# Mutations in a nanobody directed at an archaeal acetyltransferase

The target was a GNAT family N-acetyltransferase from Archaea, possibly a single domain of the full protein. The site combined β-strands, adjacent helices and loops rich in charged residues.

Target sequence: MSNPIRNNLIIIELKDEIDLSSFQCESKELNEFLHEKSRFNEKNLISKVYVYYHIKSKKVVGFITLSNYMLRLAESKRFSIQKVPAALIGRIAIDNEYRGHNLGRDLILFARGRCNYIKDFIGCRLLVVEVKKADPIIKYLNSFGFELLHQSKGFDILGFDLLI

Starting nanobody (VHH): QVQLVETGGGLVQAGGSLRLSCAASGSTSSLKAMGWFRQAPGKEREFVATIDLSDGSTYYADSVKGRFTISRDNGKNMVYLQMHSLKPEDTAIYYCAALREIPGGGGLYIAYWGQGTQVTVSS

Here is the predicted structure of the unmutated complex.
Amino acid sequence: MSNPIRNNLIIIELKDEIDLSSFQCESKELNEFLHEKSRFNEKNLISKVYVYYHIKSKKVVGFITLSNYMLRLAESKRFSIQKVPAALIGRIAIDNEYRGHNLGRDLILFARGRCNYIKDFIGCRLLVVEVKKADPIIKYLNSFGFELLHQSKGFDILGFDLLI
Amino acid sequence: QVQLVETGGGLVQAGGSLRLSCAASGSTSSLKAMGWFRQAPGKEREFVATIDLSDGSTYYADSVKGRFTISRDNGKNMVYLQMHSLKPEDTAIYYCAALREIPGGGGLYIAYWGQGTQVTVSS
Repeated sequence: MSNPIRNNLIIIELKDEIDLSSFQCESKELNEFLHEKSRFNEKNLISKVYVYYHIKSKKVVGFITLSNYMLRLAESKRFSIQKVPAALIGRIAIDNEYRGHNLGRDLILFARGRCNYIKDFIGCRLLVVEVKKADPIIKYLNSFGFELLHQSKGFDILGFDLLI
Repeated sequence: QVQLVETGGGLVQAGGSLRLSCAASGSTSSLKAMGWFRQAPGKEREFVATIDLSDGSTYYADSVKGRFTISRDNGKNMVYLQMHSLKPEDTAIYYCAALREIPGGGGLYIAYWGQGTQVTVSS
């Protein structure tokens, strides 16, 4: 492969005894989720948890969660319905030592690919992310074709329309 | 919609050899690579080896390098793990895995797992 950082990385589903303890990002909440809550979420089908796994060090260097979602829009001319079936990226993080290599992009594109597959079996119009107001990630998400769908008090909802 | 079936597991004495096979069926033309992982009782699942289905390049975990050889048939539907100089530490369930490229990305993900085959190395 032409990108050395990715040579040792594979995205896998969190179903087994993968060591999660070494993962550290700047968010206490995301660290706690992965360390303490992710296995429960996966096992009980609350969220699918996918990890970017380093095959040499046996460490997790990133993760993303994906769950079903219902986007509720009071007035929407675009979708012709108020309850739009979707998939939610609930959490995404990259380990501090692995930032700066666009690995978050890999995780987002992976999630989009899963949704492109799922939509052939169950109604799923959108892939959505909830973001804080003015979060720098908004421009990053726009570059993948995510667009602003809804603004609320504490957050914005960006989405990728799976109808292509 | 790929199915992976492992065969070739069993009981073998230390120092012995064993060959595992993995047959892939279904939509296999979309696969980028295939490989093997293993999981010993009470331990984490760990990478063993992969082979790229387009160019045949191989990659091994340090713990098996020089002792194990991954290979494929010309049709790219069968992948083999030839194991030599087996040690009790090699005792594990061995899982075949099929990998795809992330659409629009540069990375790989495991799209499918096999059910696993037991390898037991007695001392």

All structures and binding effects described here were computed, and experiments might show otherwise. Residues are numbered sequentially along each chain, not by an antibody scheme.

In the starting design, Leu108 and Ile110 of the nanobody's CDR3 loop formed backbone hydrogen bonds with the strand carrying target Ile11. Binder Leu99, Ile102, Tyr109 and Ile110 covered a largely hydrophobic patch that included target Ile10, Ile11, Ile12, Leu109 and Phe110. In the framework, Arg45 and Glu46 formed salt bridges with target Asp16 and Lys58, respectively. Each step mutated the best design so far, called the working design, and was compared with it.

## 1. G107W and Y109I

Together, G107W and Y109I were predicted to be strongly deleterious. Binder Gly107 had only grazed target Arg6, Tyr52 and Asp106, while Tyr109 had rested against target Ile11 and Phe110. The variant could not be placed reliably on the target, so its contacts were unknown. Tryptophan may have crowded the loop, or isoleucine may have been a poor substitute for the aromatic ring.

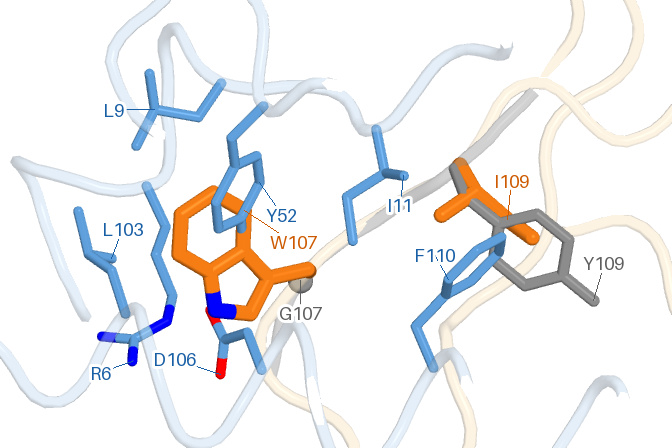
G107W and Y109I are overlaid on the earlier pose, with old side chains in gray, new ones in orange and target residues, including Ile11, Tyr52 and Phe110, in blue. In every panel, a dashed line is a polar contact in that particular model; the discussion ignores those that don't recur across predictions.

## 2. Y109P

The Y109P variant was predicted to bind much more weakly and had no dependable bound pose. Proline removed the ring that had met target Ile11 and Phe110. It also restricts the backbone, so it may have distorted the neighboring binder residues that hydrogen-bonded to the target strand.

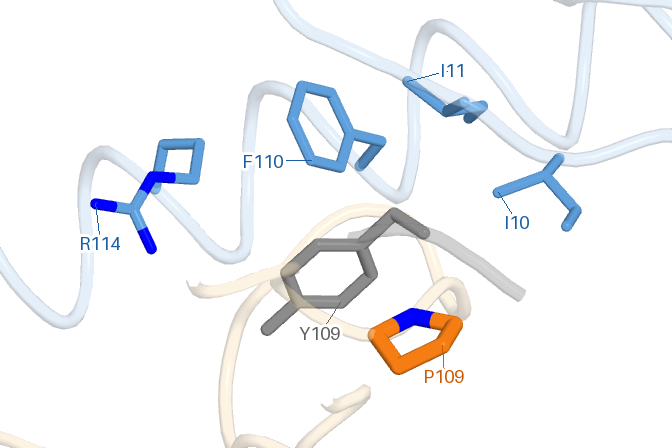
Y109P is superimposed on the earlier pose beside target Ile10, Ile11, Phe110 and Arg114.

## 3. Y109Q and I110V

The combination of Y109Q and I110V came out far behind in the prediction. Glutamine put a flexible polar group where tyrosine had covered a hydrophobic surface, and valine shortened the side chain that had touched target Ile10 and Ile12. No reliable complex emerged, and the effects of the two mutations could not be separated at this step.

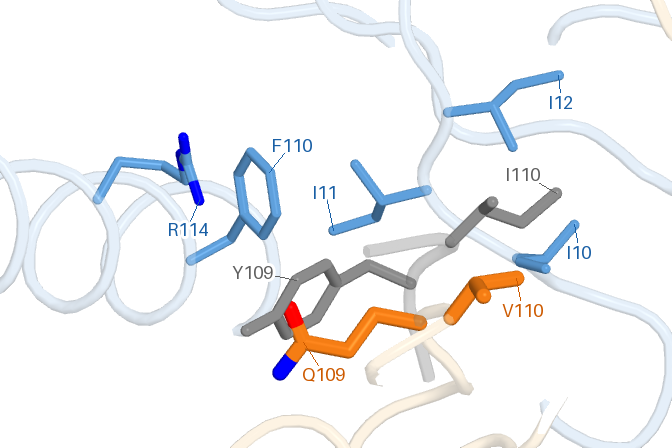
Y109Q and I110V are shown with target Ile10, Ile11, Ile12 and Phe110.

## 4. G107D

G107D alone was predicted to weaken binding greatly, leaving the nanobody's position uncertain. Because the glycine had lain close to target Asp106, an aspartate may have met charge repulsion, despite the nearby target Arg6. The loop may also have relied on backbone angles that glycine adopts more readily than other residues.

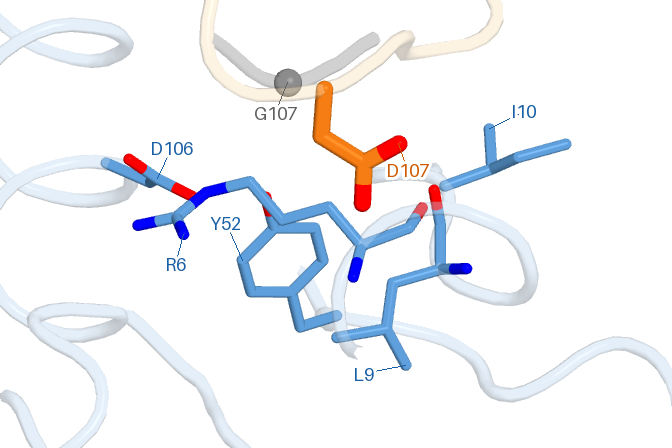
G107D is laid onto the earlier pose near target Arg6, Tyr52 and Asp106.

## 5. G104I

The prediction for G104I was strongly deleterious. The backbone of binder Gly104 had hydrogen-bonded to target Arg105, whereas the variant had no well-defined interface. A backbone bond does not itself require glycine, but a bulky, β-branched isoleucine could have disfavored the loop shape that presented it.

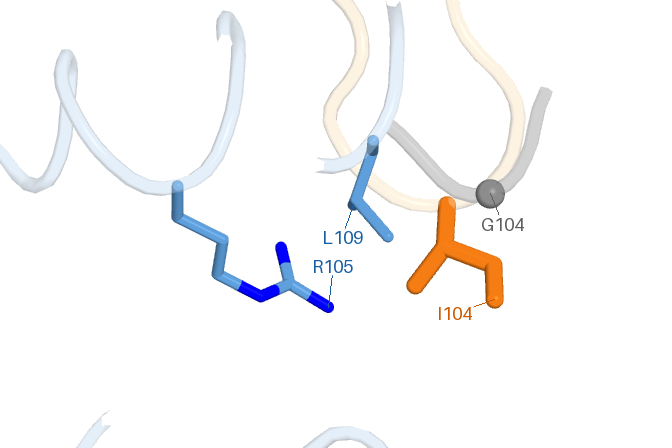
G104I appears with target Arg105 and Leu109.

## 6. K32Y and Y109R

With K32Y and Y109R, the nanobody was predicted to bind far more weakly, and its placement was unresolved. Lys32, in CDR1, had made only marginal contact with target Met1. Y109R seemed the likelier cause, since it put a positive charge at the position facing target Ile11 and Phe110, although neither mutation was tested alone.

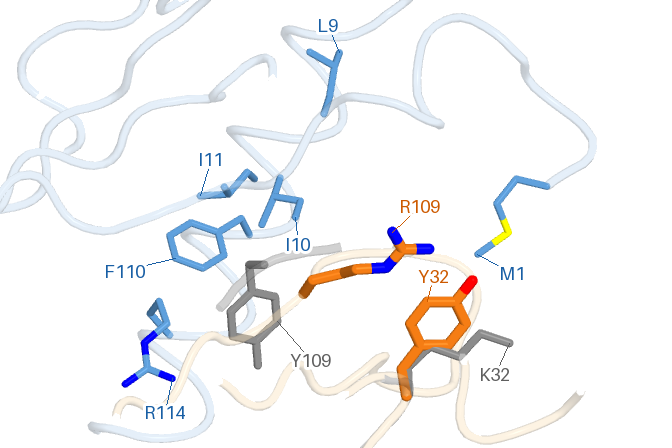
Y109R and K32Y are overlaid on the earlier pose with target Met1, Ile11, Phe110 and Arg114.

## 7. I110M

I110M fell far behind the working design in the prediction and yielded no trustworthy pose. Binder Ile110 had lain against target Ile10 and Ile12 while its backbone paired with Ile11. Methionine is also hydrophobic, but it is unbranched and more flexible. The result suggested that shape mattered here, perhaps because β-branched residues favor the extended backbone used in strand pairing.

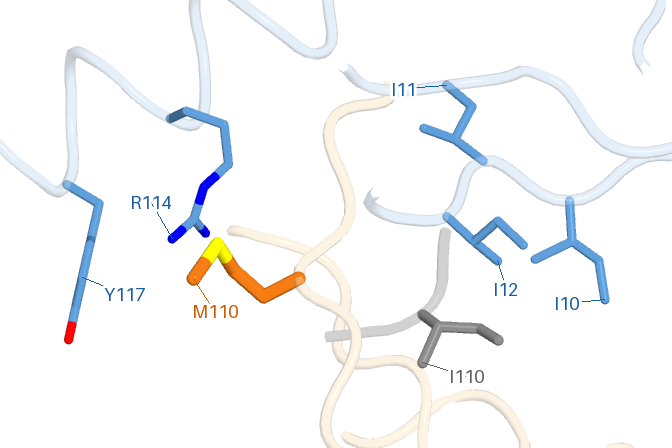
I110M is superimposed on the earlier pose beside target Ile10, Ile11 and Ile12.

## 8. Y109F and I110L

Pairing Y109F with I110L was predicted to weaken binding sharply. Phenylalanine kept the ring that had contacted target Ile11 and Phe110 but lacked the hydroxyl, while leucine moved the branch point of the side chain facing target Ile10 and Ile12. New contacts could not be assigned. Loss of β-branching would agree with step 7, but a role for the hydroxyl remained possible.

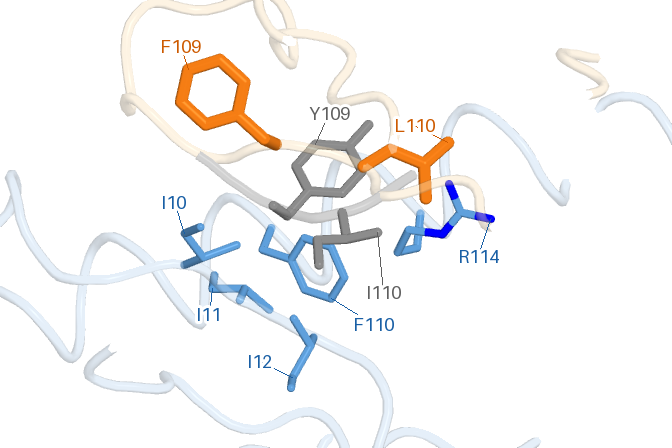
I110L and Y109F are laid onto the earlier pose with target Ile10, Ile11, Ile12 and Phe110.

## 9. L99Y and I102M

L99Y and I102M were jointly predicted to be highly deleterious. Binder Leu99 had touched target Ile10, and Ile102 had bridged the target's strand residue Ile11 and helix residues Asp106, Leu109 and Phe110. The larger tyrosine or the longer methionine may have fitted these surfaces poorly, though no credible pose was available to show it. The starting sequence remained the working design.

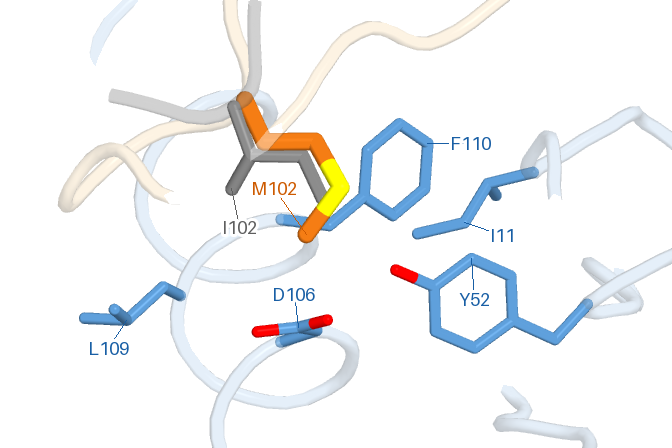
I102M is overlaid on the earlier pose among target Ile11, Asp106, Leu109 and Phe110.

## 10. G105T and I110V

The variant carrying G105T and I110V was predicted to bind more tightly. Binder Gly105 had only brushed target Arg105 and Leu109, whereas Thr105 sat against target Asp106 and made a backbone hydrogen bond to Arg6. Val110 kept the backbone pairing with target Ile11 and the contact with Ile12, but lost that with Ile10. Elsewhere, binder Lys65 came near the like-charged target Lys56.

The threonine's contacts offered a plausible source of the gain, although neither mutation was isolated. Valine preserved β-branching, and its acceptance here pointed to Y109Q as the main liability in step 3. Both mutations entered the working design.

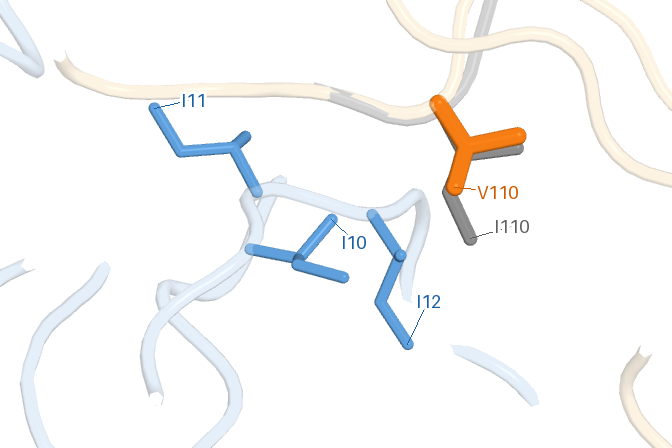
I110V is shown beside target Ile10, Ile11 and Ile12.

## 11. A33R

A33R, in CDR1, was predicted to be beneficial. Neither alanine nor arginine made a persistent contact with the target, and a contact between binder Gln39 and target Glu17 disappeared. The contacts therefore did not explain the improvement. Arg33 was carried forward alongside Thr105 and Val110.

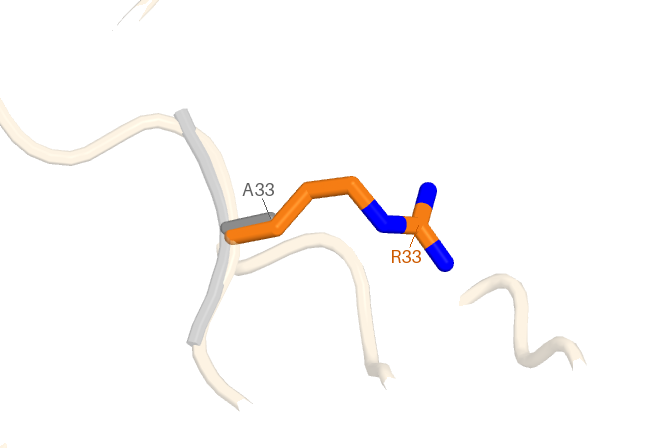
A33R is shown with no target residue close enough to be drawn.

## 12. Y59N and P103N

Y59N with P103N was predicted to be roughly neutral. In CDR2, Asn59 retained the tyrosine's hydrogen bonds to target Asn8 and Lys56 but gave up its packing against Ile55 and Lys56. Binder Pro103 had skimmed target Leu109, and Asn103 had no lasting contact.

Binder Tyr60 gained a backbone hydrogen bond to target Lys56, Glu44 no longer lay near the like-charged target Asp19, and Glu46 lost its packing with target Lys58. These gains and losses may have canceled out. Neither mutation was kept.

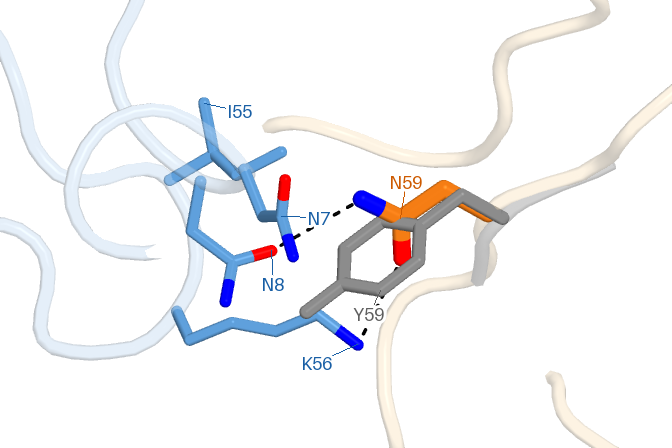
Y59N appears with target Asn7, Asn8, Ile55 and Lys56.

## 13. I102L and G107L

The I102L and G107L variant came out far behind in the prediction. Where Ile102 had fitted against target Ile11, Asp106, Leu109 and Phe110, Leu102 made only glancing contact with Leu109, Phe110 and Gly113. Leu107 engaged target Asp106 more fully than glycine had, and binder Phe37 gained contacts with target Ile12 and Tyr53.

However, the hydrogen bonds from binder Arg45, Tyr59 and Gly104 to target Tyr53, Lys56 and Arg105, respectively, were lost. This spread of changes suggested that the nanobody had shifted, with the new packing failing to compensate. Either mutation could have been responsible.

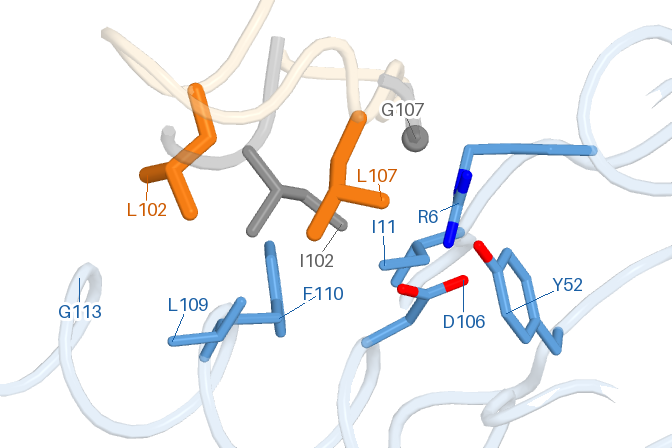
I102L and G107L are shown among target Ile11, Asp106, Leu109, Phe110 and Gly113.

## 14. T105L

T105L was predicted to weaken binding severely. Binder Thr105 had rested against target Asp106, but the leucine variant could not be positioned with any certainty. A larger, wholly nonpolar side chain probably suited this charged part of the helix less well than a compact, polar threonine or the original glycine.

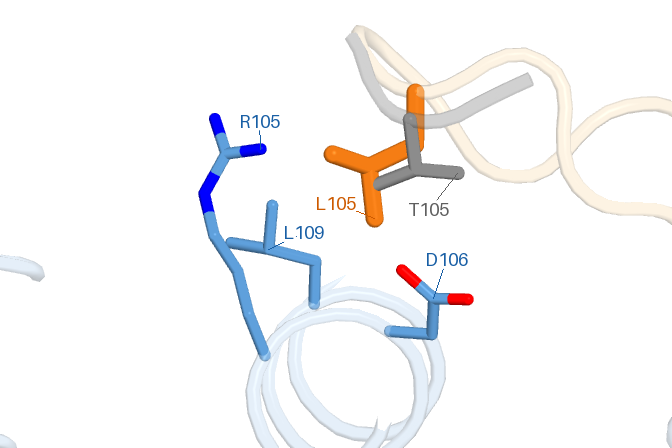
T105L is shown near target Arg105, Asp106 and Leu109.

## 15. T105L and V110F

Combining T105L with V110F was predicted to be strongly deleterious, with no reliable bound arrangement. Phenylalanine may have been too bulky where valine had met target Ile12 and paired with Ile11. However, T105L alone had already caused a large predicted loss, so this step showed only that V110F did not rescue it.

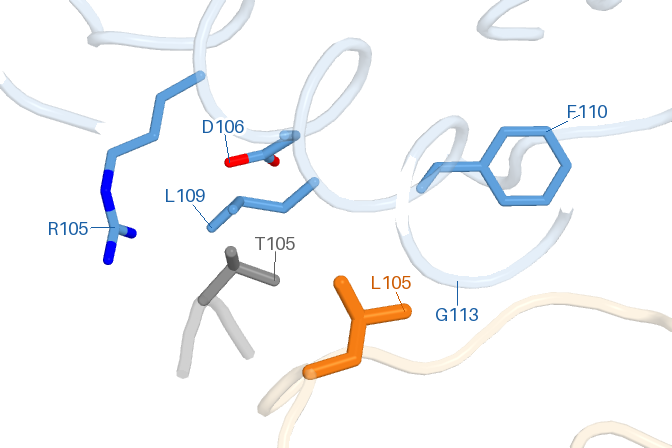
T105L is superimposed on the earlier pose with target Arg105, Asp106, Leu109 and Phe110.

## The resulting design and the target's preferences

The best design overall came from step 11 and carried A33R, G105T and I110V. It came out far ahead of the starting design in the prediction, and its interface was modeled with confidence.

Final sequence: QVQLVETGGGLVQAGGSLRLSCAASGSTSSLKRMGWFRQAPGKEREFVATIDLSDGSTYYADSVKGRFTISRDNGKNMVYLQMHSLKPEDTAIYYCAALREIPGTGGLYVAYWGQGTQVTVSS

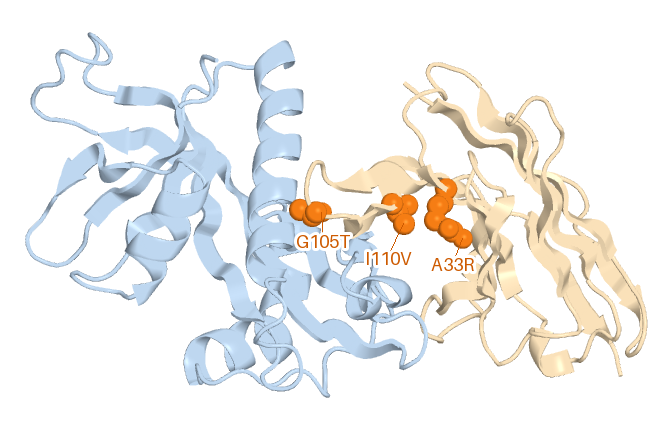
The whole final complex is shown with the target in pale blue, the binder in pale orange and side chains that differ from the start as orange spheres.

The predictions favored a CDR3 that paired with the backbone of target Ile11 through binder residues 108 and 110 and covered the surrounding hydrophobic patch. Binder position 110 did best with β-branched valine or isoleucine, position 109 with tyrosine, and positions 99 and 102 with leucine and isoleucine, although those two were changed only in double mutants. In the intervening loop, the preferred residues were glycine at 104 and 107 and a small polar threonine at 105.

Outside CDR3, binder Glu46 supplied a salt bridge to target Lys58 and Phe47 covered target Ile55, though neither was varied. Position 59 appeared to accept either tyrosine or asparagine as a hydrogen-bonding partner, and Arg33 was favored for reasons the contacts did not reveal. The predictions argued against proline at 109, methionine at 110, aspartate at 107 and bulky hydrophobic residues at 104 or 105. On this target, they favored side-chain shape and a preserved loop backbone over added hydrophobic bulk.